Scientist: The target is the putative ribosomal protein YlxQ from Bacillota: MTPNKILSLLGMAQKAGKISGGAFQVEQSVKSKKARLVIISEDMSERSAKQYKDMCSYHKVPLVKYGDMESLGHAIGKEYRAAVAVNDAGFAESLLKLINASDNGGSRING

The starting antibody Fv is: VH: QVQLVQSGAEVKKPGSSVKVSCKAFGGTDDIVGYSWVRQAPGQGLEWMGRISINIGKPNYAQKFQGRVTLIADKSTNTAYMELSSLRSEDTAVYYCAGYEFIDDHIAIGIWGQGTMVTVSS VL: DIQMTQSPSSLSASVGDRVTITCRASQGIGSYLAWYQQKPEKAPKSLIYAASSLQSGVPSRFSGSGSGTDFTLTISSLQPEDFATYYCQQSYSRLSTFGGGTKVEIK

The predicted pose of the binder on its target:
Amino acid sequence: MTPNKILSLLGMAQKAGKISGGAFQVEQSVKSKKARLVIISEDMSERSAKQYKDMCSYHKVPLVKYGDMESLGHAIGKEYRAAVAVNDAGFAESLLKLINASDNGGSRING
Amino acid sequence: QVQLVQSGAEVKKPGSSVKVSCKAFGGTDDIVGYSWVRQAPGQGLEWMGRISINIGKPNYAQKFQGRVTLIADKSTNTAYMELSSLRSEDTAVYYCAGYEFIDDHIAIGIWGQGTMVTVSS
Amino acid sequence: DIQMTQSPSSLSASVGDRVTITCRASQGIGSYLAWYQQKPEKAPKSLIYAASSLQSGVPSRFSGSGSGTDFTLTISSLQPEDFATYYCQQSYSRLSTFGGGTKVEIK
Repeated sequence: MTPNKILSLLGMAQKAGKISGGAFQVEQSVKSKKARLVIISEDMSERSAKQYKDMCSYHKVPLVKYGDMESLGHAIGKEYRAAVAVNDAGFAESLLKLINASDNGGSRING
Repeated sequence: QVQLVQSGAEVKKPGSSVKVSCKAFGGTDDIVGYSWVRQAPGQGLEWMGRISINIGKPNYAQKFQGRVTLIADKSTNTAYMELSSLRSEDTAVYYCAGYEFIDDHIAIGIWGQGTMVTVSS
Repeated sequence: DIQMTQSPSSLSASVGDRVTITCRASQGIGSYLAWYQQKPEKAPKSLIYAASSLQSGVPSRFSGSGSGTDFTLTISSLQPEDFATYYCQQSYSRLSTFGGGTKVEIK
């Protein structure tokens, strides 16, 4: 179980101004080539998850599922967030490693 | 276009359990999970809990903790609510409702028709 | 639990009237508030989410406002089909709660 390392690192990235949270902000970050990693919640609807998968595949941005709307939101100082973009290569690399090493609760979704 | 169809009315004895089904038809791709809400005769709406489809993790109102079980079966697009240790005060119409996540808010988009559960000796 | 208090509990109004219903939360809930309409013997119908966002297919005479603890549902020109009971619901906490309801009767 590694729940606090990933969420703590997300919180640090948010404090450093390196997170875009919410559907509109994540879309803008991916399309403007700022996003280095997109994290979507595991409770996200099938339609929304497909939309992120297709967008991230097209723009060649890594996509992983992790957490839920409440935990992602709380990690970045919000009540609920289904999606976040990590706009820094260092934070993105560290988060991707942690999420891929974690048992359950997260995996890279390749389009 | 999305429709929630619930199982039929039930008459139960005190101390027994009831399991209400809620089957989703049509375009269910936007549904994140199901909320369950009951209404005793002449009373207001009472939130019982909700469950997400993909995680299957429920949230229960404190009043029902220990007596209610929520299940979401993604393969059949069916949600279930089981309420145990029934009492006469559990006589109510039980609604399922499909919720979505819109603009970072939980929003109920569709309601089932309701299931009357009568608990009597 | 977050307590939701609706007022008034009932009201009577004429077709064409502006109707205002209030909902107060026992603590701040941001904009995590929804409004529902329920007619006798029918399932609830969703009207408003996120305090002010109109659900699809809901007439524009319905509007919601407020944030934090104080919220208002307004019907700008009451129609015969609007007599019903109205409920607010907070979904700020993981344990959601409804208000007690406001019954709107048409004279």

Where do they meet?

Colleague: Residues marked HC or LC belong to the antibody's heavy or light chain, the rest to the target, and numbering is sequential along each chain. HC loops H1 and H2 cover Glu42 to Arg47, while H3 and the LC gather around Met69 and Glu79 to Ala82. All structures and binding effects here are computed, with no experimental test.

Scientist: The first mutant has HC Ile31 to Thr and HC Ile55 to His. HC Ile31 grazes Ser45, and HC Ile55 rests against Glu42 and Asp43. Beneficial, detrimental or neutral?

Colleague: Strongly detrimental, by prediction. No reliable bound arrangement emerges, so contacts cannot tell us which swap is responsible.

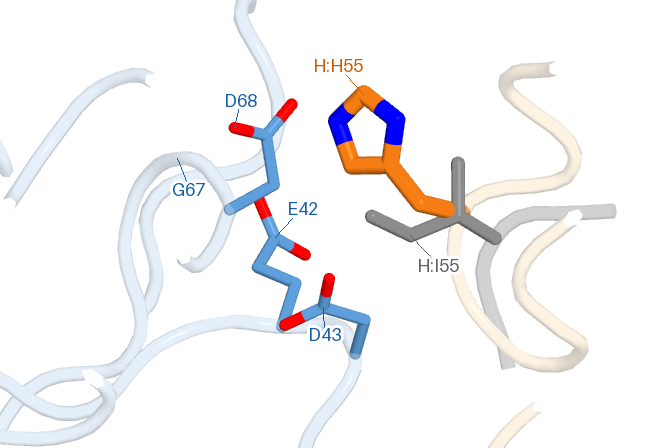
HC Ile55 to His near Glu42 and Asp43, with the old side chain gray, the new one orange and target residues blue. Here and below, any dashes link polar atoms that lie close in one sampled model; the discussion ignores those that don't recur across predictions.

Scientist: Are HC Ile55 to Lys and HC Phe101 to Tyr likely to be harmful? The isoleucine meets Glu42 and Asp43; the phenylalanine nestles among Met69, Tyr80, Arg81 and Ala82.

Colleague: Yes, they are predicted to be very harmful. The complex is too uncertain to interpret, though lysine near two acids looks attractive on paper.

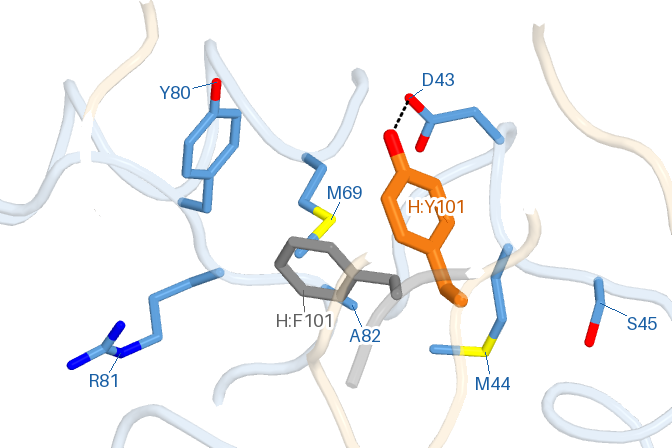
HC Phe101 to Tyr among Met69, Tyr80, Arg81 and Ala82.

Scientist: In H1, HC Asp29 touches Arg47 and hydrogen-bonds through its backbone to Ser45, Glu46 and Arg47, while HC Val32 touches Ser45. Do HC Asp29 to Ile and HC Val32 to Ile weaken or strengthen binding?

Colleague: They strengthen predicted binding, making this the current lead. HC Ile29 keeps only the Arg47 packing, but HC Ile32 reaches Met69 as well as Ser45. Added nonpolar contact may outweigh the lost bonds.

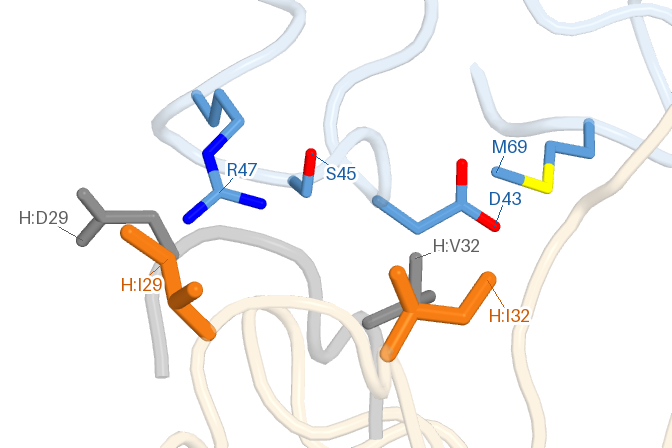
HC Asp29 to Ile and HC Val32 to Ile beside Ser45, Arg47 and Met69.

Scientist: HC Asp104 forms a salt bridge with Arg81, and the LC Ser93 backbone bonds to Tyr80. Would ordering HC Asp104 to Leu with LC Ser93 to Leu give me a better binder?

Colleague: No, a far worse one is expected. The Tyr80 bond survives and HC Leu104 touches Arg81, but the bridge goes, as does HC Phe101's contact with Arg81. Position HC 104 may need a polar group.

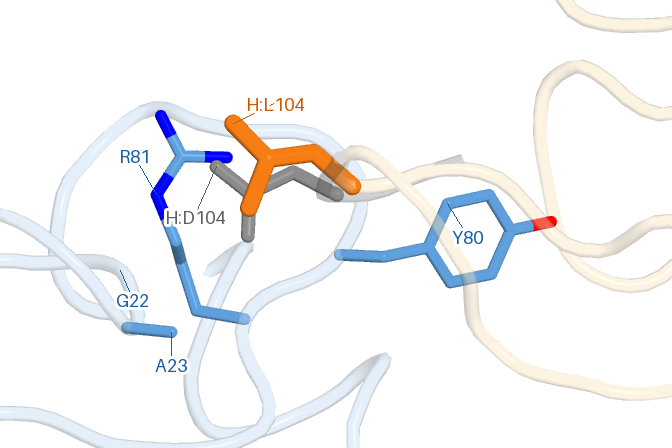
HC Asp104 to Leu near Gly22, Ala23 and Arg81.

Scientist: Take HC Asn54 to Asp, HC Ile106 to Ala and LC Ser91 to Asp. The asparagine bonds to Met44's backbone, the isoleucine lies against Tyr80, and the serine's backbone bonds to that tyrosine. Stronger or weaker?

Colleague: Much weaker, as modelled, with no dependable placement on the target. Adding acids near an acidic surface while trimming Tyr80's packing is one possible cause.

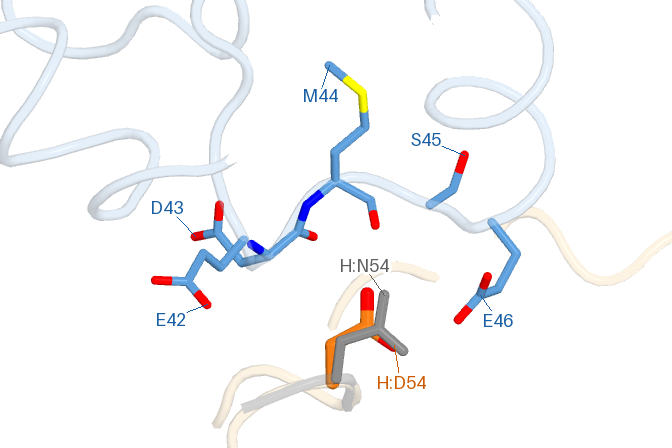
HC Asn54 to Asp, overlaid on the current lead's pose, near Glu42, Met44 and Glu46.

Scientist: How would you label HC Asn54 to Leu with LC Tyr92 to His? The asparagine holds Met44's backbone; the tyrosine touches and bonds to Glu79, and its backbone bonds to Tyr80.

Colleague: Detrimental, in the prediction. LC His92 keeps Glu79 but loses the Tyr80 bond, and HC Leu54 only brushes Glu42, Met44 and Glu46. Leucine's side chain cannot hydrogen-bond, which may contribute.

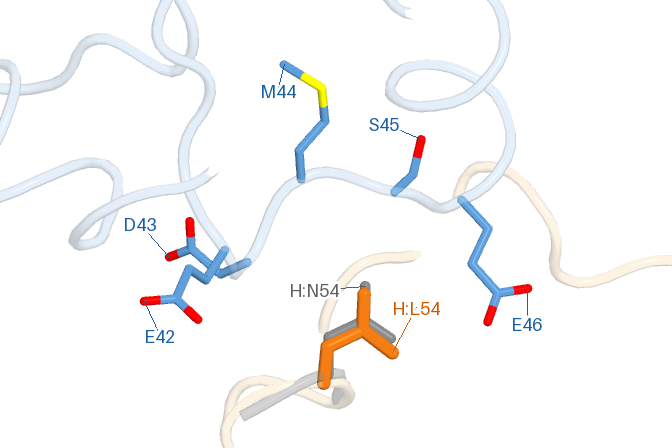
HC Asn54 to Leu beside Glu42, Met44 and Glu46.

Scientist: HC Lys57 forms a salt bridge with Asp68, as HC Asp104 does with Arg81. Are HC Lys57 to Gly and HC Asp104 to Glu likely to hurt?

Colleague: Yes, the predicted harm is large, and no trustworthy complex forms. Removing a positive charge beside Asp68 could matter, but neither swap is isolated.

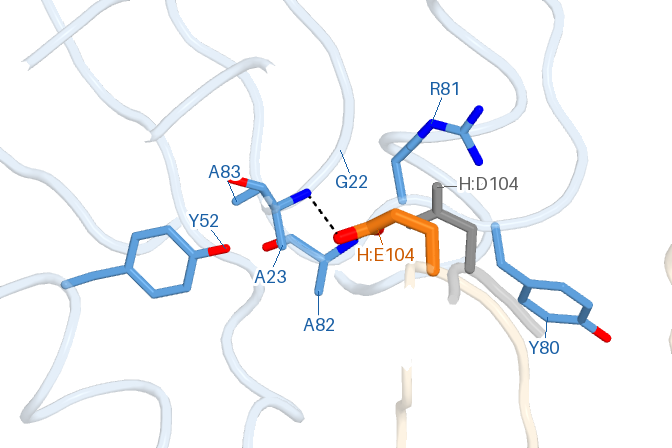
HC Asp104 to Glu near Gly22, Ala23 and Arg81.

Scientist: Do HC Phe101 to Trp and LC Ser93 to Met weaken or strengthen binding? The ring sits between Met69 and Tyr80 to Ala82, and the serine's backbone bonds to Tyr80.

Colleague: They greatly weaken computed binding. Both new residues keep those contacts, but HC Asp104 loses its Arg81 bridge and LC Tyr92 its Tyr80 bond. The bulkier ring may displace its neighbours.

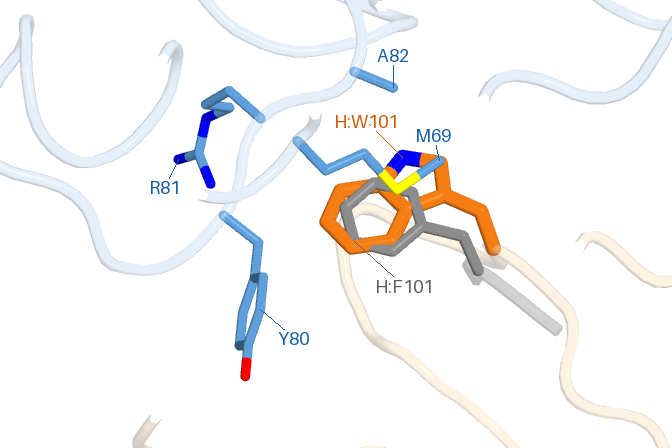
HC Phe101 to Trp among Met69, Tyr80, Arg81 and Ala82.

Scientist: HC Ile29 leans on Arg47, and LC Ser93 has that backbone bond to Tyr80. Would HC Ile29 to Asp with LC Ser93 to Pro give me a better binder?

Colleague: No, a worse one is predicted. HC Asp29 touches Arg47 and bonds to Glu46's backbone. LC Pro93 keeps its Tyr80 bond, but LC Ser91 and LC Tyr92 lose theirs, suggesting that rigid proline distorts loop L3.

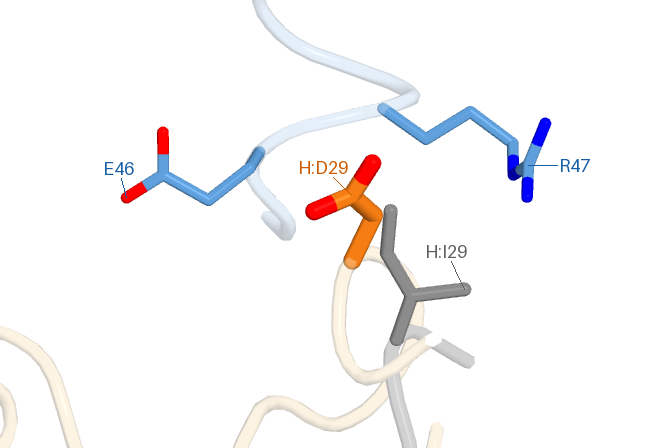
HC Ile29 to Asp beside Glu46 and Arg47.

Scientist: Suppose HC Ile29 to Asp comes with LC Tyr92 to Thr. The old residues contact Arg47 and the Glu79–Tyr80 pair, respectively. Stronger or weaker?

Colleague: Stronger, by prediction, and this becomes the current lead. HC Asp29 forms a salt bridge with Arg47, while LC Thr92 simply rests against Glu79. HC Arg50 gains a bridge to Glu70, and LC Ser93 a backbone bond to Glu79. Better charge pairing may explain the gain.

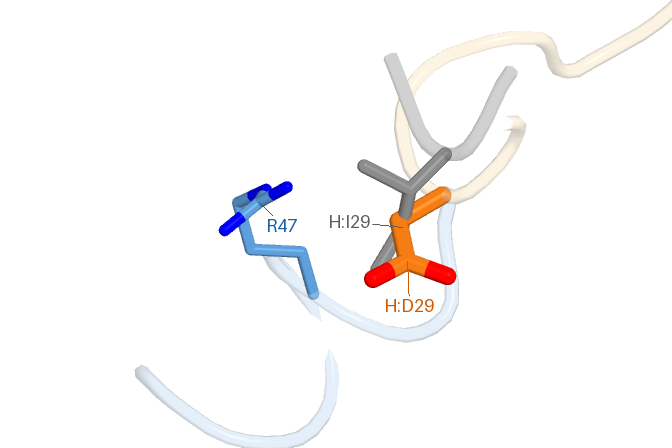
HC Ile29 to Asp next to Arg47.

Scientist: HC Phe101 now touches Met69, Tyr80 and Ala82, and LC Ser91's backbone bonds to Tyr80. Which label fits HC Phe101 to Val with LC Ser91 to Val?

Colleague: Severely detrimental, as computed. The backbone bond stays, but HC Val101 reaches only Met69, and HC Asp104's bridge to Arg81 disappears. Valine seems too small for this pocket.

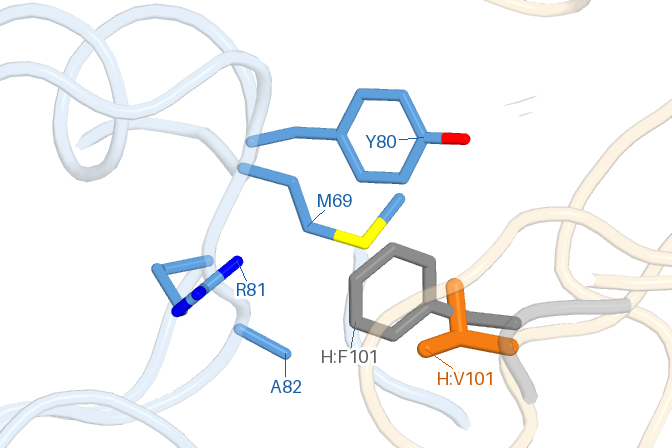
HC Phe101 to Val among Met69, Tyr80 and Ala82.

Scientist: Consider HC Ile32 to Val, HC Asp104 to Glu and LC Tyr32 to Asn. The isoleucine touches Ser45 and Met69, the aspartate pairs with Arg81, and the tyrosine covers Glu79 and Tyr80. Likely harmful?

Colleague: No, they are predicted to help, and all three enter the current lead. HC Glu104 lacks the salt bridge but lies against Gly22 and Arg81 and bonds to Ala23's backbone. HC Val32 makes only glancing contacts, and LC Asn32 keeps Tyr80. HC Asp29 trades its bridge for its original backbone bonds. Glutamate's reach may help, although it also appears in the much poorer HC Gly57 mutant, so context matters.

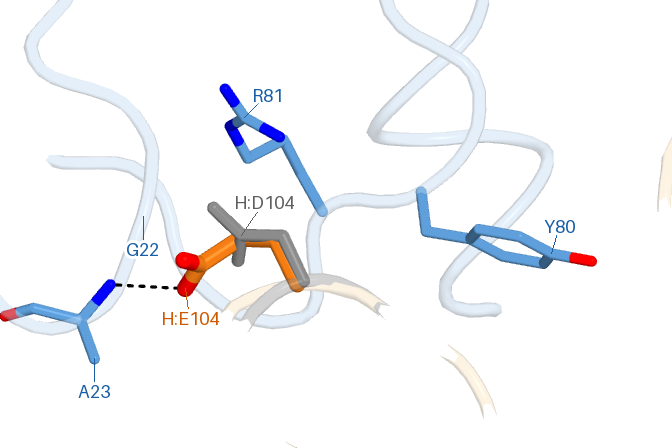
HC Asp104 to Glu beside Gly22, Ala23 and Arg81.

Scientist: HC Asp30 and HC Arg50 form salt bridges with Arg47 and Glu70, respectively, and HC Phe101 meets Met69, Tyr80 and Ala82. Do HC Asp30 to Ala, HC Arg50 to Asn and HC Phe101 to Tyr weaken or strengthen binding?

Colleague: They sharply weaken modelled binding. The tyrosine adds bonds to the Tyr80 and Ala82 backbones, and HC Asp29 pairs with Arg47, but both original bridges vanish. Their loss may dominate, though the tyrosine could share the blame.

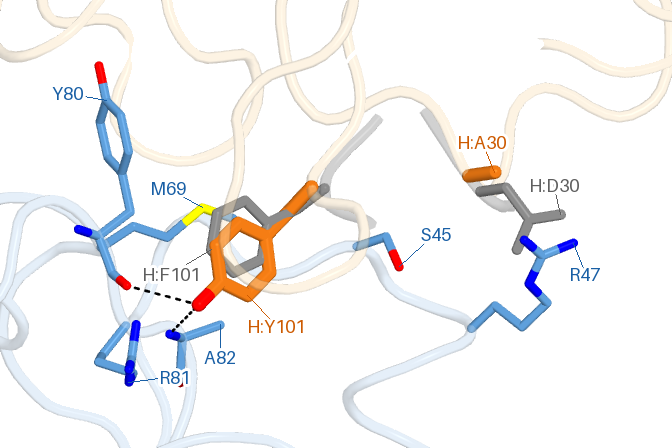
HC Phe101 to Tyr and HC Asp30 to Ala with Arg47, Met69, Tyr80 and Ala82.

Scientist: Would HC Phe101 to Asp, LC Ser91 to Ala and LC Thr92 to Asp give me a better binder? The old residues fill the Met69 pocket, bond to Tyr80 and touch Glu79, respectively.

Colleague: No, the expected binder is far worse. HC Asp101 keeps Met69 but leaves Tyr80 and Ala82, bonding to Ser45 and Ser48. LC Ala91 has no stable contact, and LC Asp92 sits close to Glu79. Lost aromatic packing and charge repulsion probably both cost something.

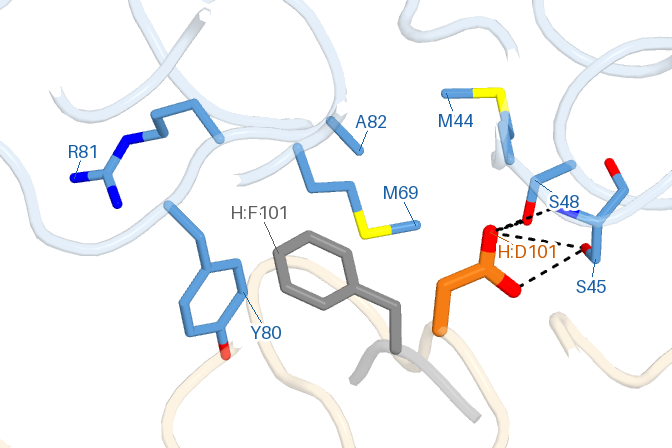
HC Phe101 to Asp near Ser45, Ser48, Met69 and Tyr80.

Scientist: HC Asp30 pairs with Arg47, and LC Ser91's backbone bonds to Tyr80. With HC Asp30 to Gly and LC Ser91 to Ala, is the mutant stronger or weaker?

Colleague: Much weaker, by prediction. LC Ala91 keeps the bond, but HC Gly30 only skims Ser45 and Arg47, and LC Arg94 loses a bridge to Asp68. HC Asp29 again pairs with Arg47, apparently without making up for its neighbour.

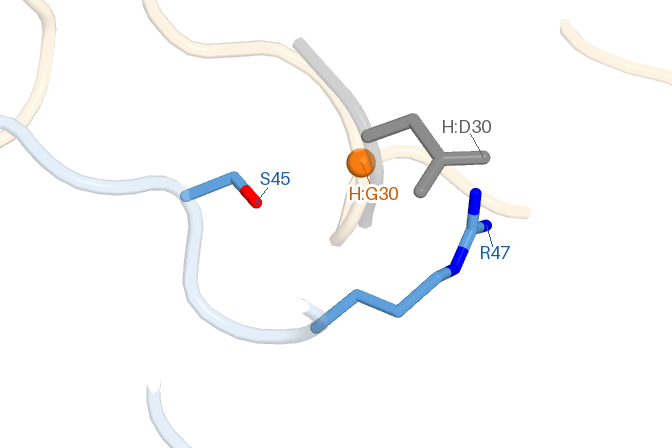
HC Asp30 to Gly beside Ser45 and Arg47.

Scientist: Which design comes out best overall?

Colleague: The current lead, predicted to be far better than the start, with a confidently modelled interface. It carries HC Asp104 to Glu, LC Tyr32 to Asn and LC Tyr92 to Thr; both early H1 swaps have reverted. Its sequence is: VH: QVQLVQSGAEVKKPGSSVKVSCKAFGGTDDIVGYSWVRQAPGQGLEWMGRISINIGKPNYAQKFQGRVTLIADKSTNTAYMELSSLRSEDTAVYYCAGYEFIDEHIAIGIWGQGTMVTVSS VL: DIQMTQSPSSLSASVGDRVTITCRASQGIGSNLAWYQQKPEKAPKSLIYAASSLQSGVPSRFSGSGSGTDFTLTISSLQPEDFATYYCQQSTSRLSTFGGGTKVEIK

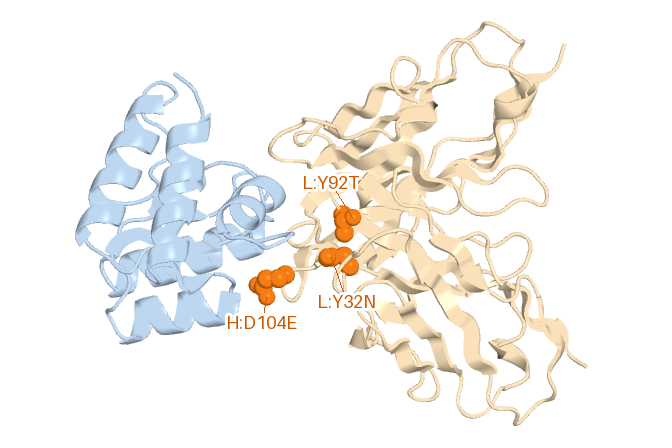
The final complex, with the target pale blue, the binder pale orange and side chains that differ from the start as orange spheres.

Scientist: So what does this target want from a binder?

Colleague: Every mutant combines swaps, so individual preferences are inferences. The predictions favor phenylalanine at HC 101 against Met69, Tyr80 and Ala82, with HC Ile106, LC Asn32 and the LC Ser91 backbone surrounding Tyr80. Around that core they favor complementary charges: HC Asp30 for Arg47, HC Lys74 for Glu46, HC Arg50 for Glu70, and LC Arg94 for Asp68 and Glu70. They also favor polar side chains that reach the target's backbone, HC Asn54 at Met44 and HC Glu104 at Ala23, plus packing from HC Ile55 on Glu42 and Asp43 and a compact LC Thr92 on Glu79. They argue against resizing or charging HC 101, removing the acid at HC 30, putting leucine at HC 54 or HC 104, and placing proline at LC 93 or an acid beside Glu79.